Designing a minibinder against a viral rhodanese domain

The surface this binder covers is a patch of helices and neighbouring loops, where aromatic and aliphatic side chains lie among charged ones. It belongs to a rhodanese domain-containing protein from a viral metagenome.

Target sequence: MGNSQSVTKINFEDVQFAINTKQYILINTLGDGDQDCLIHGTINAMQEVDLFTNLIKKDNKNIRIIVYGRNCADDKLSTKVKQLADLGFYNVYVYVGGLFEWMLLQDIYGSKEFPTTKKEVDFLKYNSKKRLNVNLMLE

Starting binder, 64 residues in three helices: MSEEDEEIEELVEEYEKLLEKAKKKGDEKKLKAIAILFEFYVEAGAFDELKRLFKVLEDALEKQ

Modelled complex:
Amino acid sequence: MGNSQSVTKINFEDVQFAINTKQYILINTLGDGDQDCLIHGTINAMQEVDLFTNLIKKDNKNIRIIVYGRNCADDKLSTKVKQLADLGFYNVYVYVGGLFEWMLLQDIYGSKEFPTTKKEVDFLKYNSKKRLNVNLMLE
Amino acid sequence: MSEEDEEIEELVEEYEKLLEKAKKKGDEKKLKAIAILFEFYVEAGAFDELKRLFKVLEDALEKQ
């Protein structure tokens, strides 16, 4: 492994494929209080510790994992990927567009094409509100 | 002119075309989505994804 910070980036079609094949674990970086509407099949963050503890006990670290955040400016994705790599999970894919993109596309194409765990009608809820945070955190 | 500057200029042209189409259709949701996508995806350097999403939005507007 040449660059430990390098990770495969995927698009919304890849996420649709992952949902339909059920061979991927979907997790998110939204925060414990923001788990009420997720991409279909996403593990609730409150359940992640139990899930990964069991996978580690079984030495099953070859599973494929998709990580996504609130939107394309989410700053927690790299930290999550690093945490997974530190635990031995290297089959990790990042959906850059995040929940915002998914919900925007759901509004356009419908919930059959872009399923979620709960109905949400306002995709602007997931718009980045941290433009200033992104710039200031880096400076 | 750099390759990135040329790519951004092409994206600006697509952005303006999409805004006009959404305004003409009266589609307030897509109008907001186009503006938000341009601003955040360009800032994040996600130019390829923005191009794909602009095509998705254009196709959706054409079907109205």

Every structure and binding outcome here comes from computation, not from the bench. Each round changes the parent sequence, meaning the best design so far, and is judged against it. Changes always refer to the binder.

1. Q: How does F40Y/L57R change binding?

A: It erodes predicted binding. In the parent, Phe40 on helix 2 rests against target Asn127 and Ser128, and Leu57 on helix 3 against target Ile108. The variant has no reliable pose. A charge beside Ile108 is a plausible cost, but we cannot separate it from the added hydroxyl.

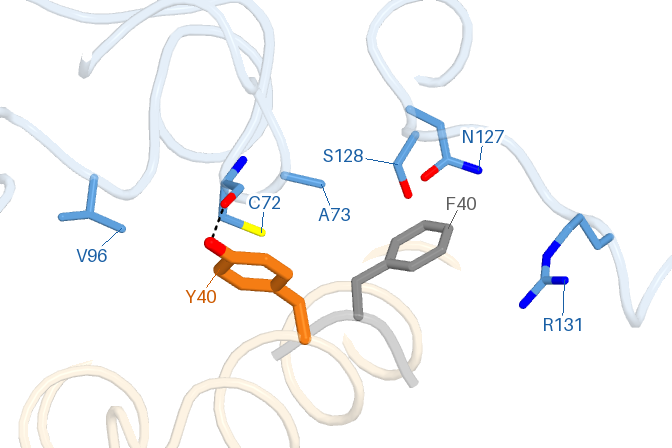
F40Y near target Cys72, Asn127 and Ser128, with the old side chain gray, the new one orange and target residues blue. In every panel, a dashed line is a polar contact in that particular model; the discussion ignores those that don't recur across predictions.

2. Q: Is Y41K likely to hurt the interaction?

A: Yes, it is predicted to. Tyr41 on helix 2 packs against target Cys72 and hydrogen-bonds to Glu101. Lysine could in principle pair with that glutamate, yet no convincing complex emerges. The ring probably matters, both for packing and for positioning the hydroxyl.

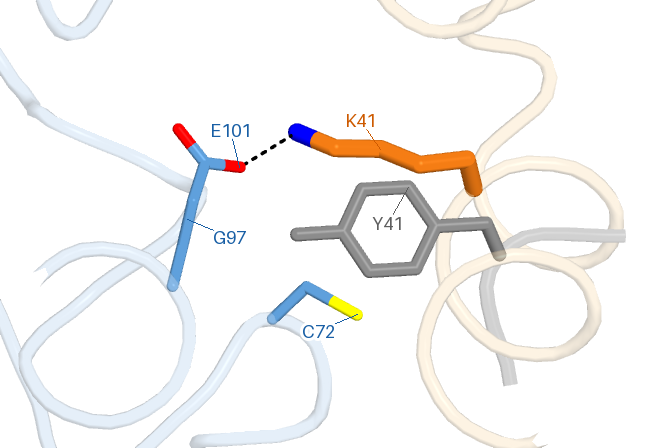
Y41K with target Cys72, Gly97 and Glu101.

3. Q: Suppose we introduce K32N/L53F. What happens?

A: Binding is expected to weaken. Lys32 on helix 2 lies against target Leu124, and Leu53 on helix 3 against Glu101 and Leu105. The new pose is uncertain. Asparagine may be too short or phenylalanine too bulky, or both.

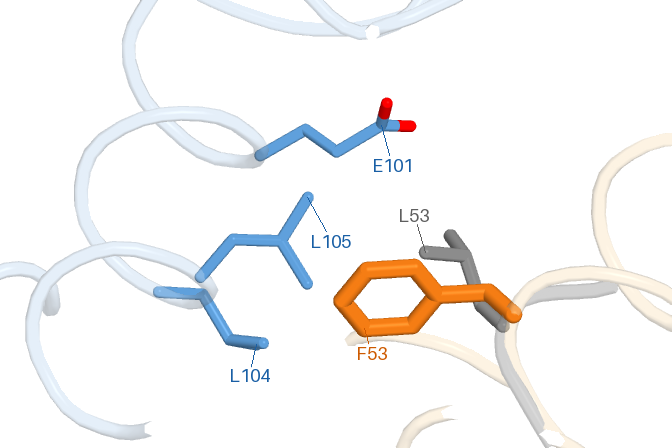
L53F, laid onto the parent's pose, with target Glu101, Leu104 and Leu105.

4. Q: Would Y41H/L53R count as affinity-maturing?

A: No, it erodes predicted affinity, and the binder cannot be placed with confidence. Both original residues touch target Glu101, but both also supply nonpolar packing, on Cys72 and Leu105 respectively. Offering the acid more polar partners apparently does not compensate.

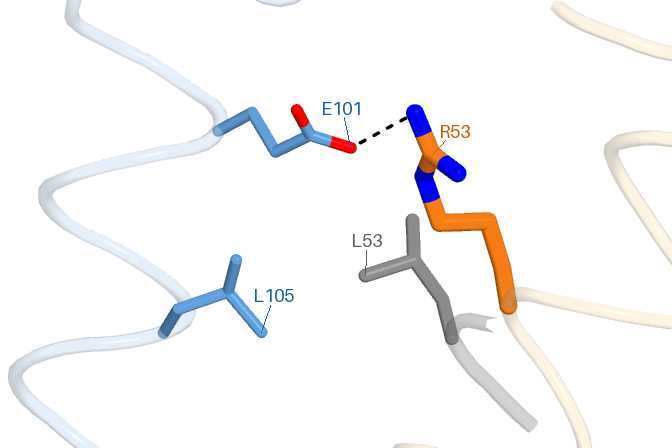
L53R with target Glu101 and Leu105.

5. Q: In what direction, if any, does I36E/E49R/L53F move binding?

A: Downward, by prediction. Ile36 on helix 2 covers target Phe100 and Asn127, while Glu49 on helix 3 has no lasting contact. Glutamate is a poor match for a phenyl ring, but with L53F present again and no dependable pose, we cannot assign the blame.

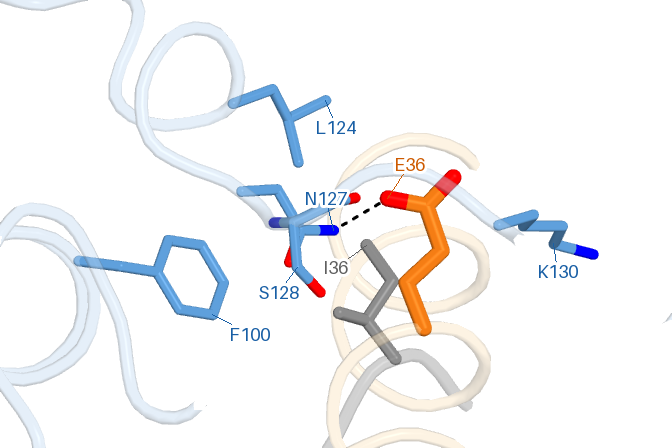
I36E with target Phe100, Leu124 and Asn127.

6. Q: Briefly, what does A33G do to binding?

A: It leaves predicted binding about as is. Ala33 on helix 2 sits on target Leu104 and Phe123, whereas glycine only grazes them and Phe100. The pose shifts: binder Lys29 gains a hydrogen bond to the Val121 backbone, Lys30 a salt bridge to Asp107, and Phe40 contact with Phe100. Meanwhile binder Glu39 loses its salt bridge to Arg131, and Leu53 leaves Leu105. These may cancel, and the parent stays.

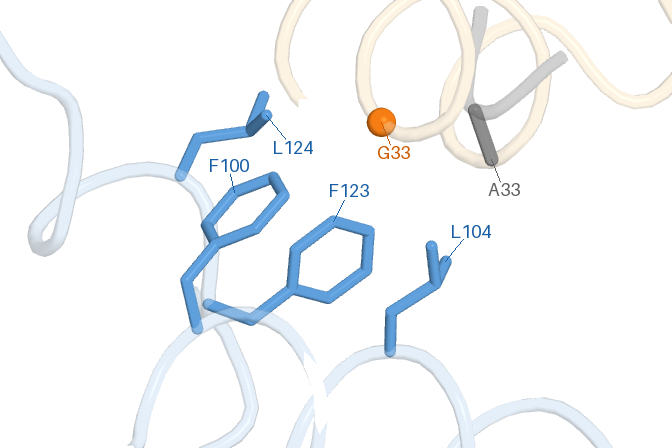
A33G with target Phe100, Leu104 and Phe123.

7. Q: Could you tell me whether F40H/E49K is likely to hurt?

A: Yes, the prediction is weaker binding, with no trustworthy pose. Histidine puts a smaller, more polar ring where Phe40 met target Asn127 and Ser128, and lysine reverses a charge that had no steady partner. The contacts do not settle which matters.

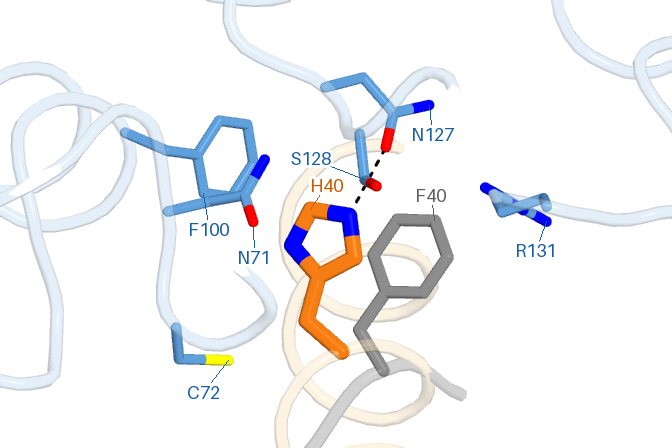
F40H with target Cys72, Asn127 and Ser128.

8. Q: Suppose the binder carries V56I. What then?

A: Predicted binding improves greatly, and this becomes the parent sequence. Val56 on helix 3 touches target Phe12 and Tyr109, with a backbone hydrogen bond to the latter. Isoleucine no longer shows that bond, but packs against both rings and also reaches Leu105 and Ile108. One extra carbon seems to fill this hydrophobic pocket better. Elsewhere, binder Lys29 bonds to the Val121 backbone and Leu57 reaches Leu104, while Lys30 leaves Ile108 and Phe40 leaves Ser128. The salt bridge from Glu39 to target Arg131 also goes, so it appears dispensable.

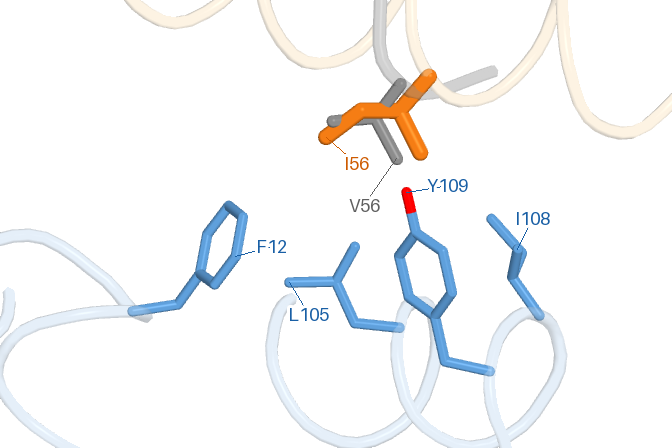
V56I with target Phe12, Leu105, Ile108 and Tyr109.

9. Q: Does F40V/L53N/I56L mature affinity?

A: No, predicted affinity falls sharply and the pose becomes unreliable. The parent's Phe40 now lies on target Asn71, Cys72, Ala73, Asn127 and Lys129, a span valine is unlikely to cover. Asn53 brings an amide to target Leu105, and Leu56 moves the branch in the newly filled pocket. Any of these could contribute.

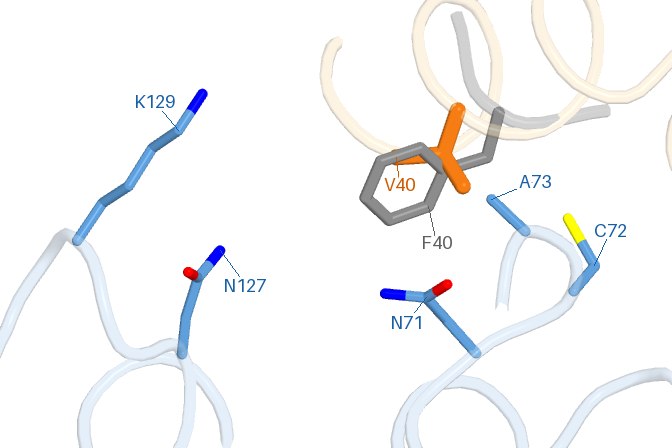
F40V with target Asn71, Cys72, Ala73, Asn127 and Lys129.

10. Q: Which way, if any, does F40Q move binding?

A: Predicted binding stays put, and so does the parent. Glutamine gives up most of the ring's packing, but keeps target Asn71 and hydrogen-bonds to the Asn127 backbone. Binder Arg52 also gains contact with target Phe12. These fairly polar loops apparently do not require an aromatic partner.

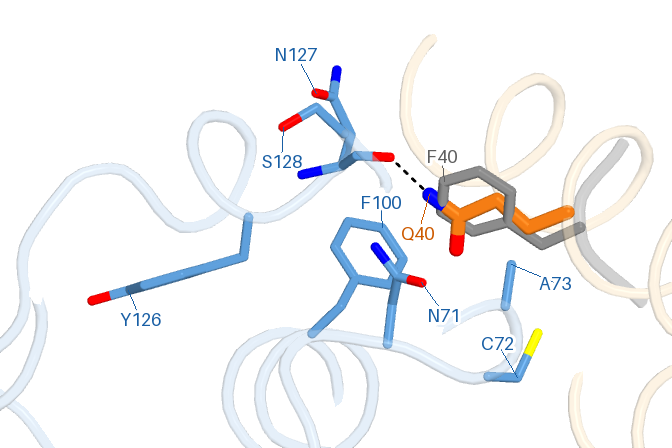
F40Q with target Asn71, Cys72 and Asn127.

11. Q: In short, how does I36T/R52K/L57I affect binding?

A: Computed binding is much the same, and the changes are not kept. Thr36 still meets target Phe100 and Asn127. Lys52 on helix 3 preserves arginine's salt bridge to Glu13 and adds packing on Phe12. Ile57 only brushes Leu104 and Ile108, which leucine packed against, but binder Ala60 now reaches Ile108. Similar shapes and charges seem to do similar work.

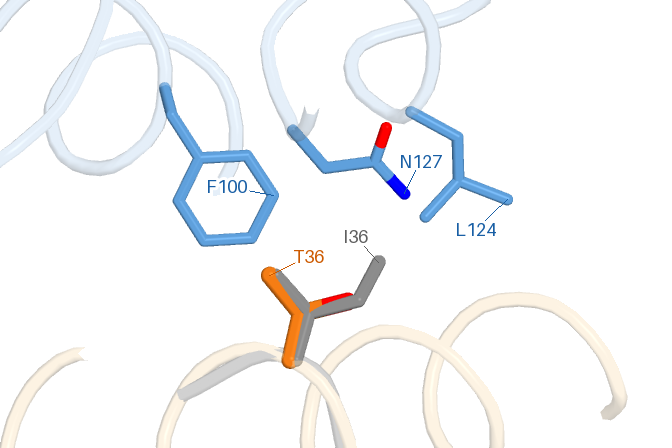
I36T with target Phe100, Leu124 and Asn127.

12. Q: Is K30Y/A33L/I36V likely to harm the interaction?

A: Yes, severely, according to the prediction. Tyr30 on helix 2 forfeits lysine's salt bridge to target Asp107. Leu33 adds Phe100 to alanine's contacts, and Val36 keeps Phe100 but loses Asn127. Although binder Ala44 gains Cys72, Lys29 loses its backbone hydrogen bond and Leu57 leaves Leu104 and Ile108. Bulk at position 33 may wedge the surfaces apart, though that change is not tested alone.

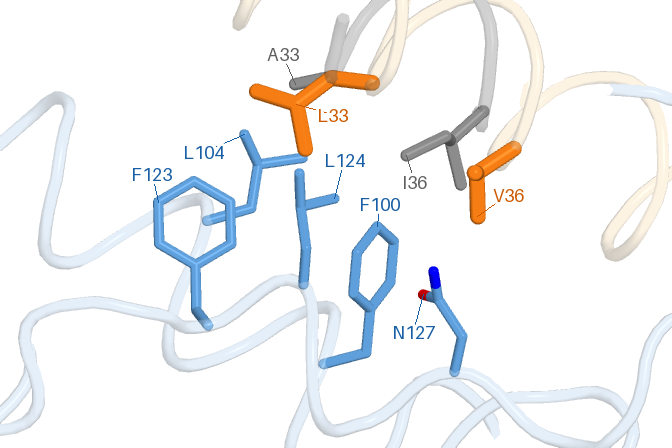
A33L and I36V with target Phe100, Leu104, Phe123 and Asn127.

13. Q: Suppose we make L53I. How does binding respond?

A: It is expected to weaken. Isoleucine keeps target Glu101 and gains Phe12 but loses Leu105, while binder Phe40 regains Ser128. The two side chains are isomers, so shape rather than hydrophobicity is the likely issue.

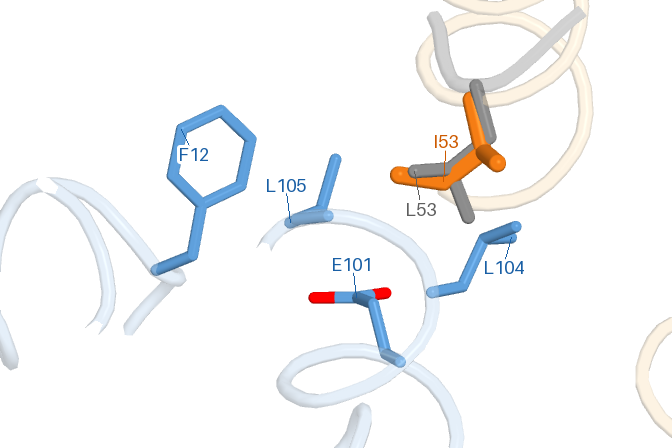
L53I with target Phe12, Glu101 and Leu105.

14. Q: Would you call R52H/I56N affinity-maturing?

A: No, modelled affinity drops steeply, leaving no credible pose. Histidine, shorter and mostly neutral, is a poor substitute in the salt bridge to target Glu13. Asparagine offers a polar amide to the pocket of Phe12, Leu105, Ile108 and Tyr109. Both are plausible costs.

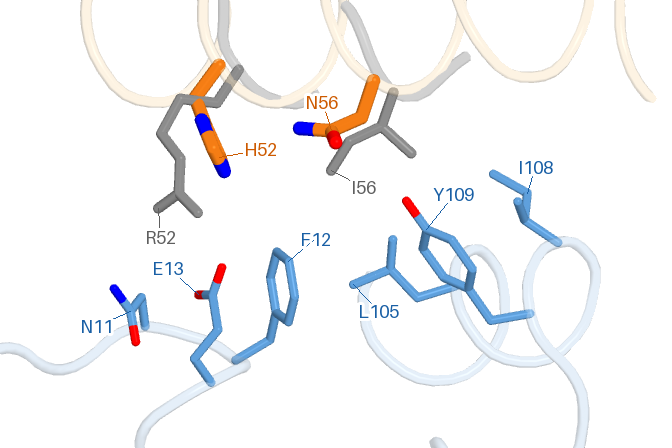
I56N and R52H, laid onto the parent's pose, with target Phe12, Glu13, Leu105, Ile108 and Tyr109.

15. Q: In what direction, if any, does L53Y take binding?

A: Far downward, by prediction. Tyrosine keeps leucine's contacts with target Glu101 and Leu105, adds Phe12 and hydrogen-bonds to Glu101. Binder Arg52 gains Phe12 too. However, Ile56 loses that ring and Leu57 loses Leu104. The larger residue seems to win its contacts at its neighbours' expense.

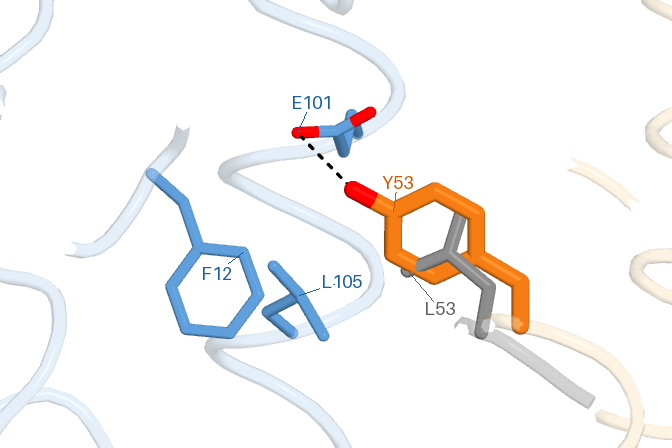
L53Y with target Phe12, Glu101 and Leu105.

16. Q: What does V12K/F40M/L57I do?

A: It boosts predicted binding and becomes the parent sequence. Binder position 12, on helix 1, makes no steady contact before or after. Met40 keeps target Asn71 and Cys72 and trades Ala73, Asn127 and Lys129 for Phe100. Ile57 again only skims Leu104 and Ile108, and binder Lys29 gains packing on Asp107. A flexible nonpolar chain reaching Phe100 is an attractive explanation, but no variant isolates it.

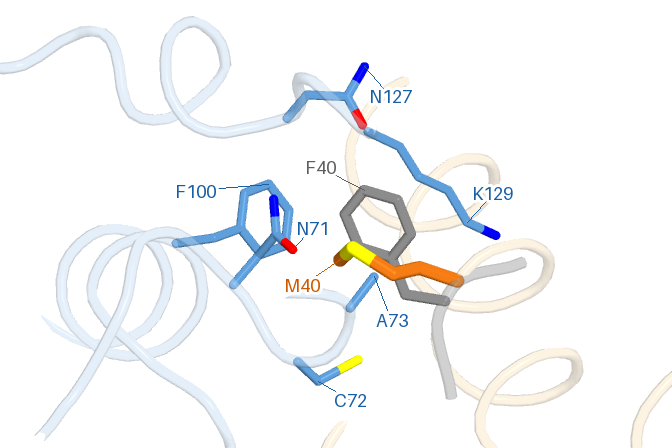
F40M with target Asn71, Cys72, Phe100 and Asn127.

17. Q: Should we expect E20A/A46L to hurt?

A: No, it is predicted to help, and both changes enter the parent sequence. Position 20 on helix 1 has no steady target contact either way. Ala46, in the loop between helices 2 and 3, has none either, but leucine reaches target Cys72 and Val96. This added hydrophobic patch is the likelier cause, though Ala20 might help by favouring the helix.

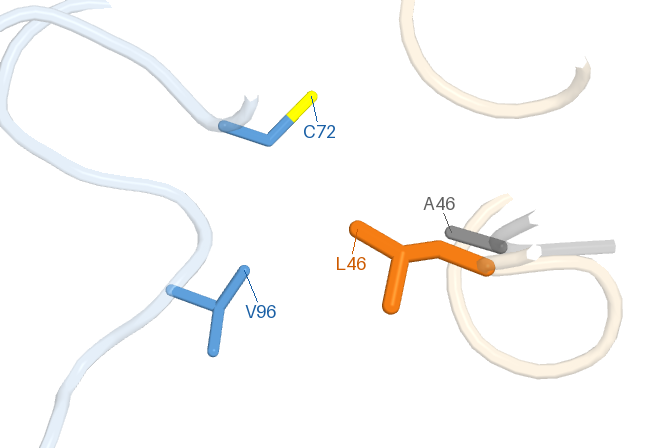
A46L with target Cys72 and Val96.

18. Q: Suppose F47Y is introduced. What happens to binding?

A: Little change is predicted, so the parent stands. Neither ring at this helix 3 position makes lasting contact with the target, so the hydroxyl presumably has nothing there to gain or disturb.

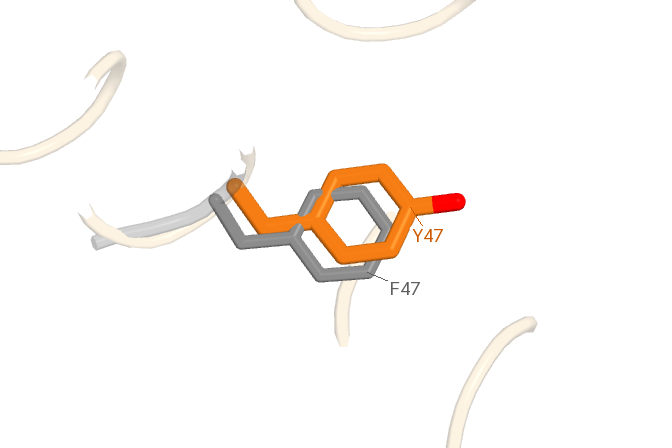
F47Y, with no target residue close enough to draw.

19. Q: Is K21L/K30M/I36A an affinity-maturing set?

A: No, predicted affinity stays flat, and the parent is retained. Position 21 on helix 1 remains out of contact. Met30 packs on target Leu104 and Ile108, where lysine only grazed Asp107 and Ile108. Ala36 keeps Phe100 but loses Asn127, and binder Met40 swaps Cys72 for Ser128. Gains and losses may balance.

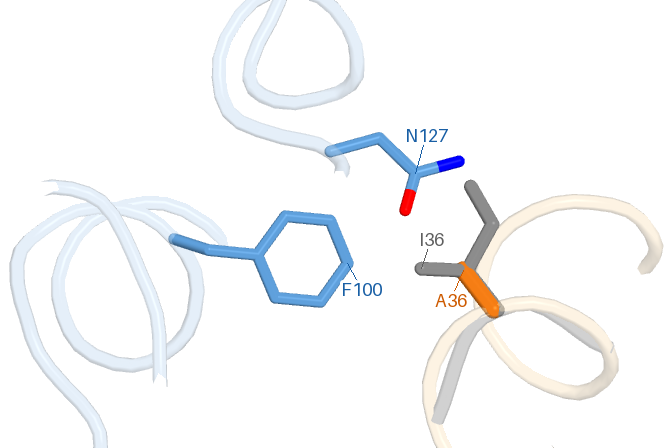
I36A, with the parent laid onto the new pose, beside target Phe100 and Asn127.

The best design overall comes from round 17 and carries V12K/E20A/F40M/A46L/V56I/L57I. Its interface is modelled with confidence, and it is predicted to bind far better than the start.

Final binder: MSEEDEEIEELKEEYEKLLAKAKKKGDEKKLKAIAILFEMYVEAGLFDELKRLFKIIEDALEKQ

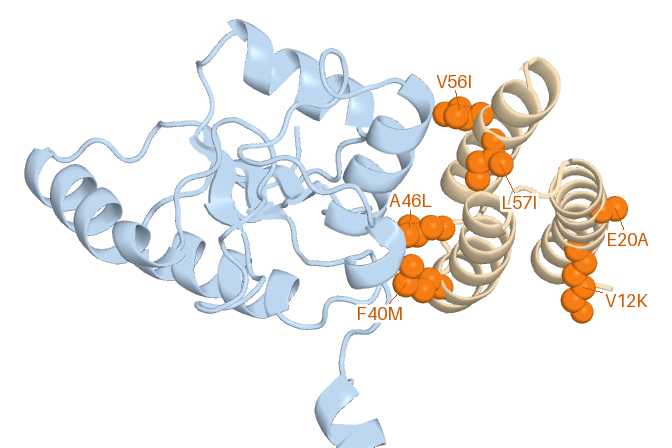
The final complex, with the target pale blue, the binder pale orange and side chains that differ from the start as orange spheres.

So what does this target want? The predictions favour close-fitting hydrophobic side chains on helices 2 and 3. The clearest case is isoleucine at 56, among target Phe12, Leu105, Ile108 and Tyr109. Beside it they favour leucine at 53, since every variant replacing it fares worse. Binder Leu37 covers target Phe100 and Leu104, while Tyr41 packs on Cys72 and bonds to Glu101. Met40 and Leu46 extend the cover around Cys72, though each arrives with other changes.

Around this core, the favoured design pairs Lys29 with target Asp107 and the Val121 backbone, and a positive residue at 52 with Glu13. Position 33 seems best kept small, while 36 tolerates smaller uncharged residues in the combinations tried. The predictions argue against rings or isoleucine at 53, lysine at 41 and, less certainly, polar residues at 56. They also warn against any new contact that displaces a well-packed neighbour.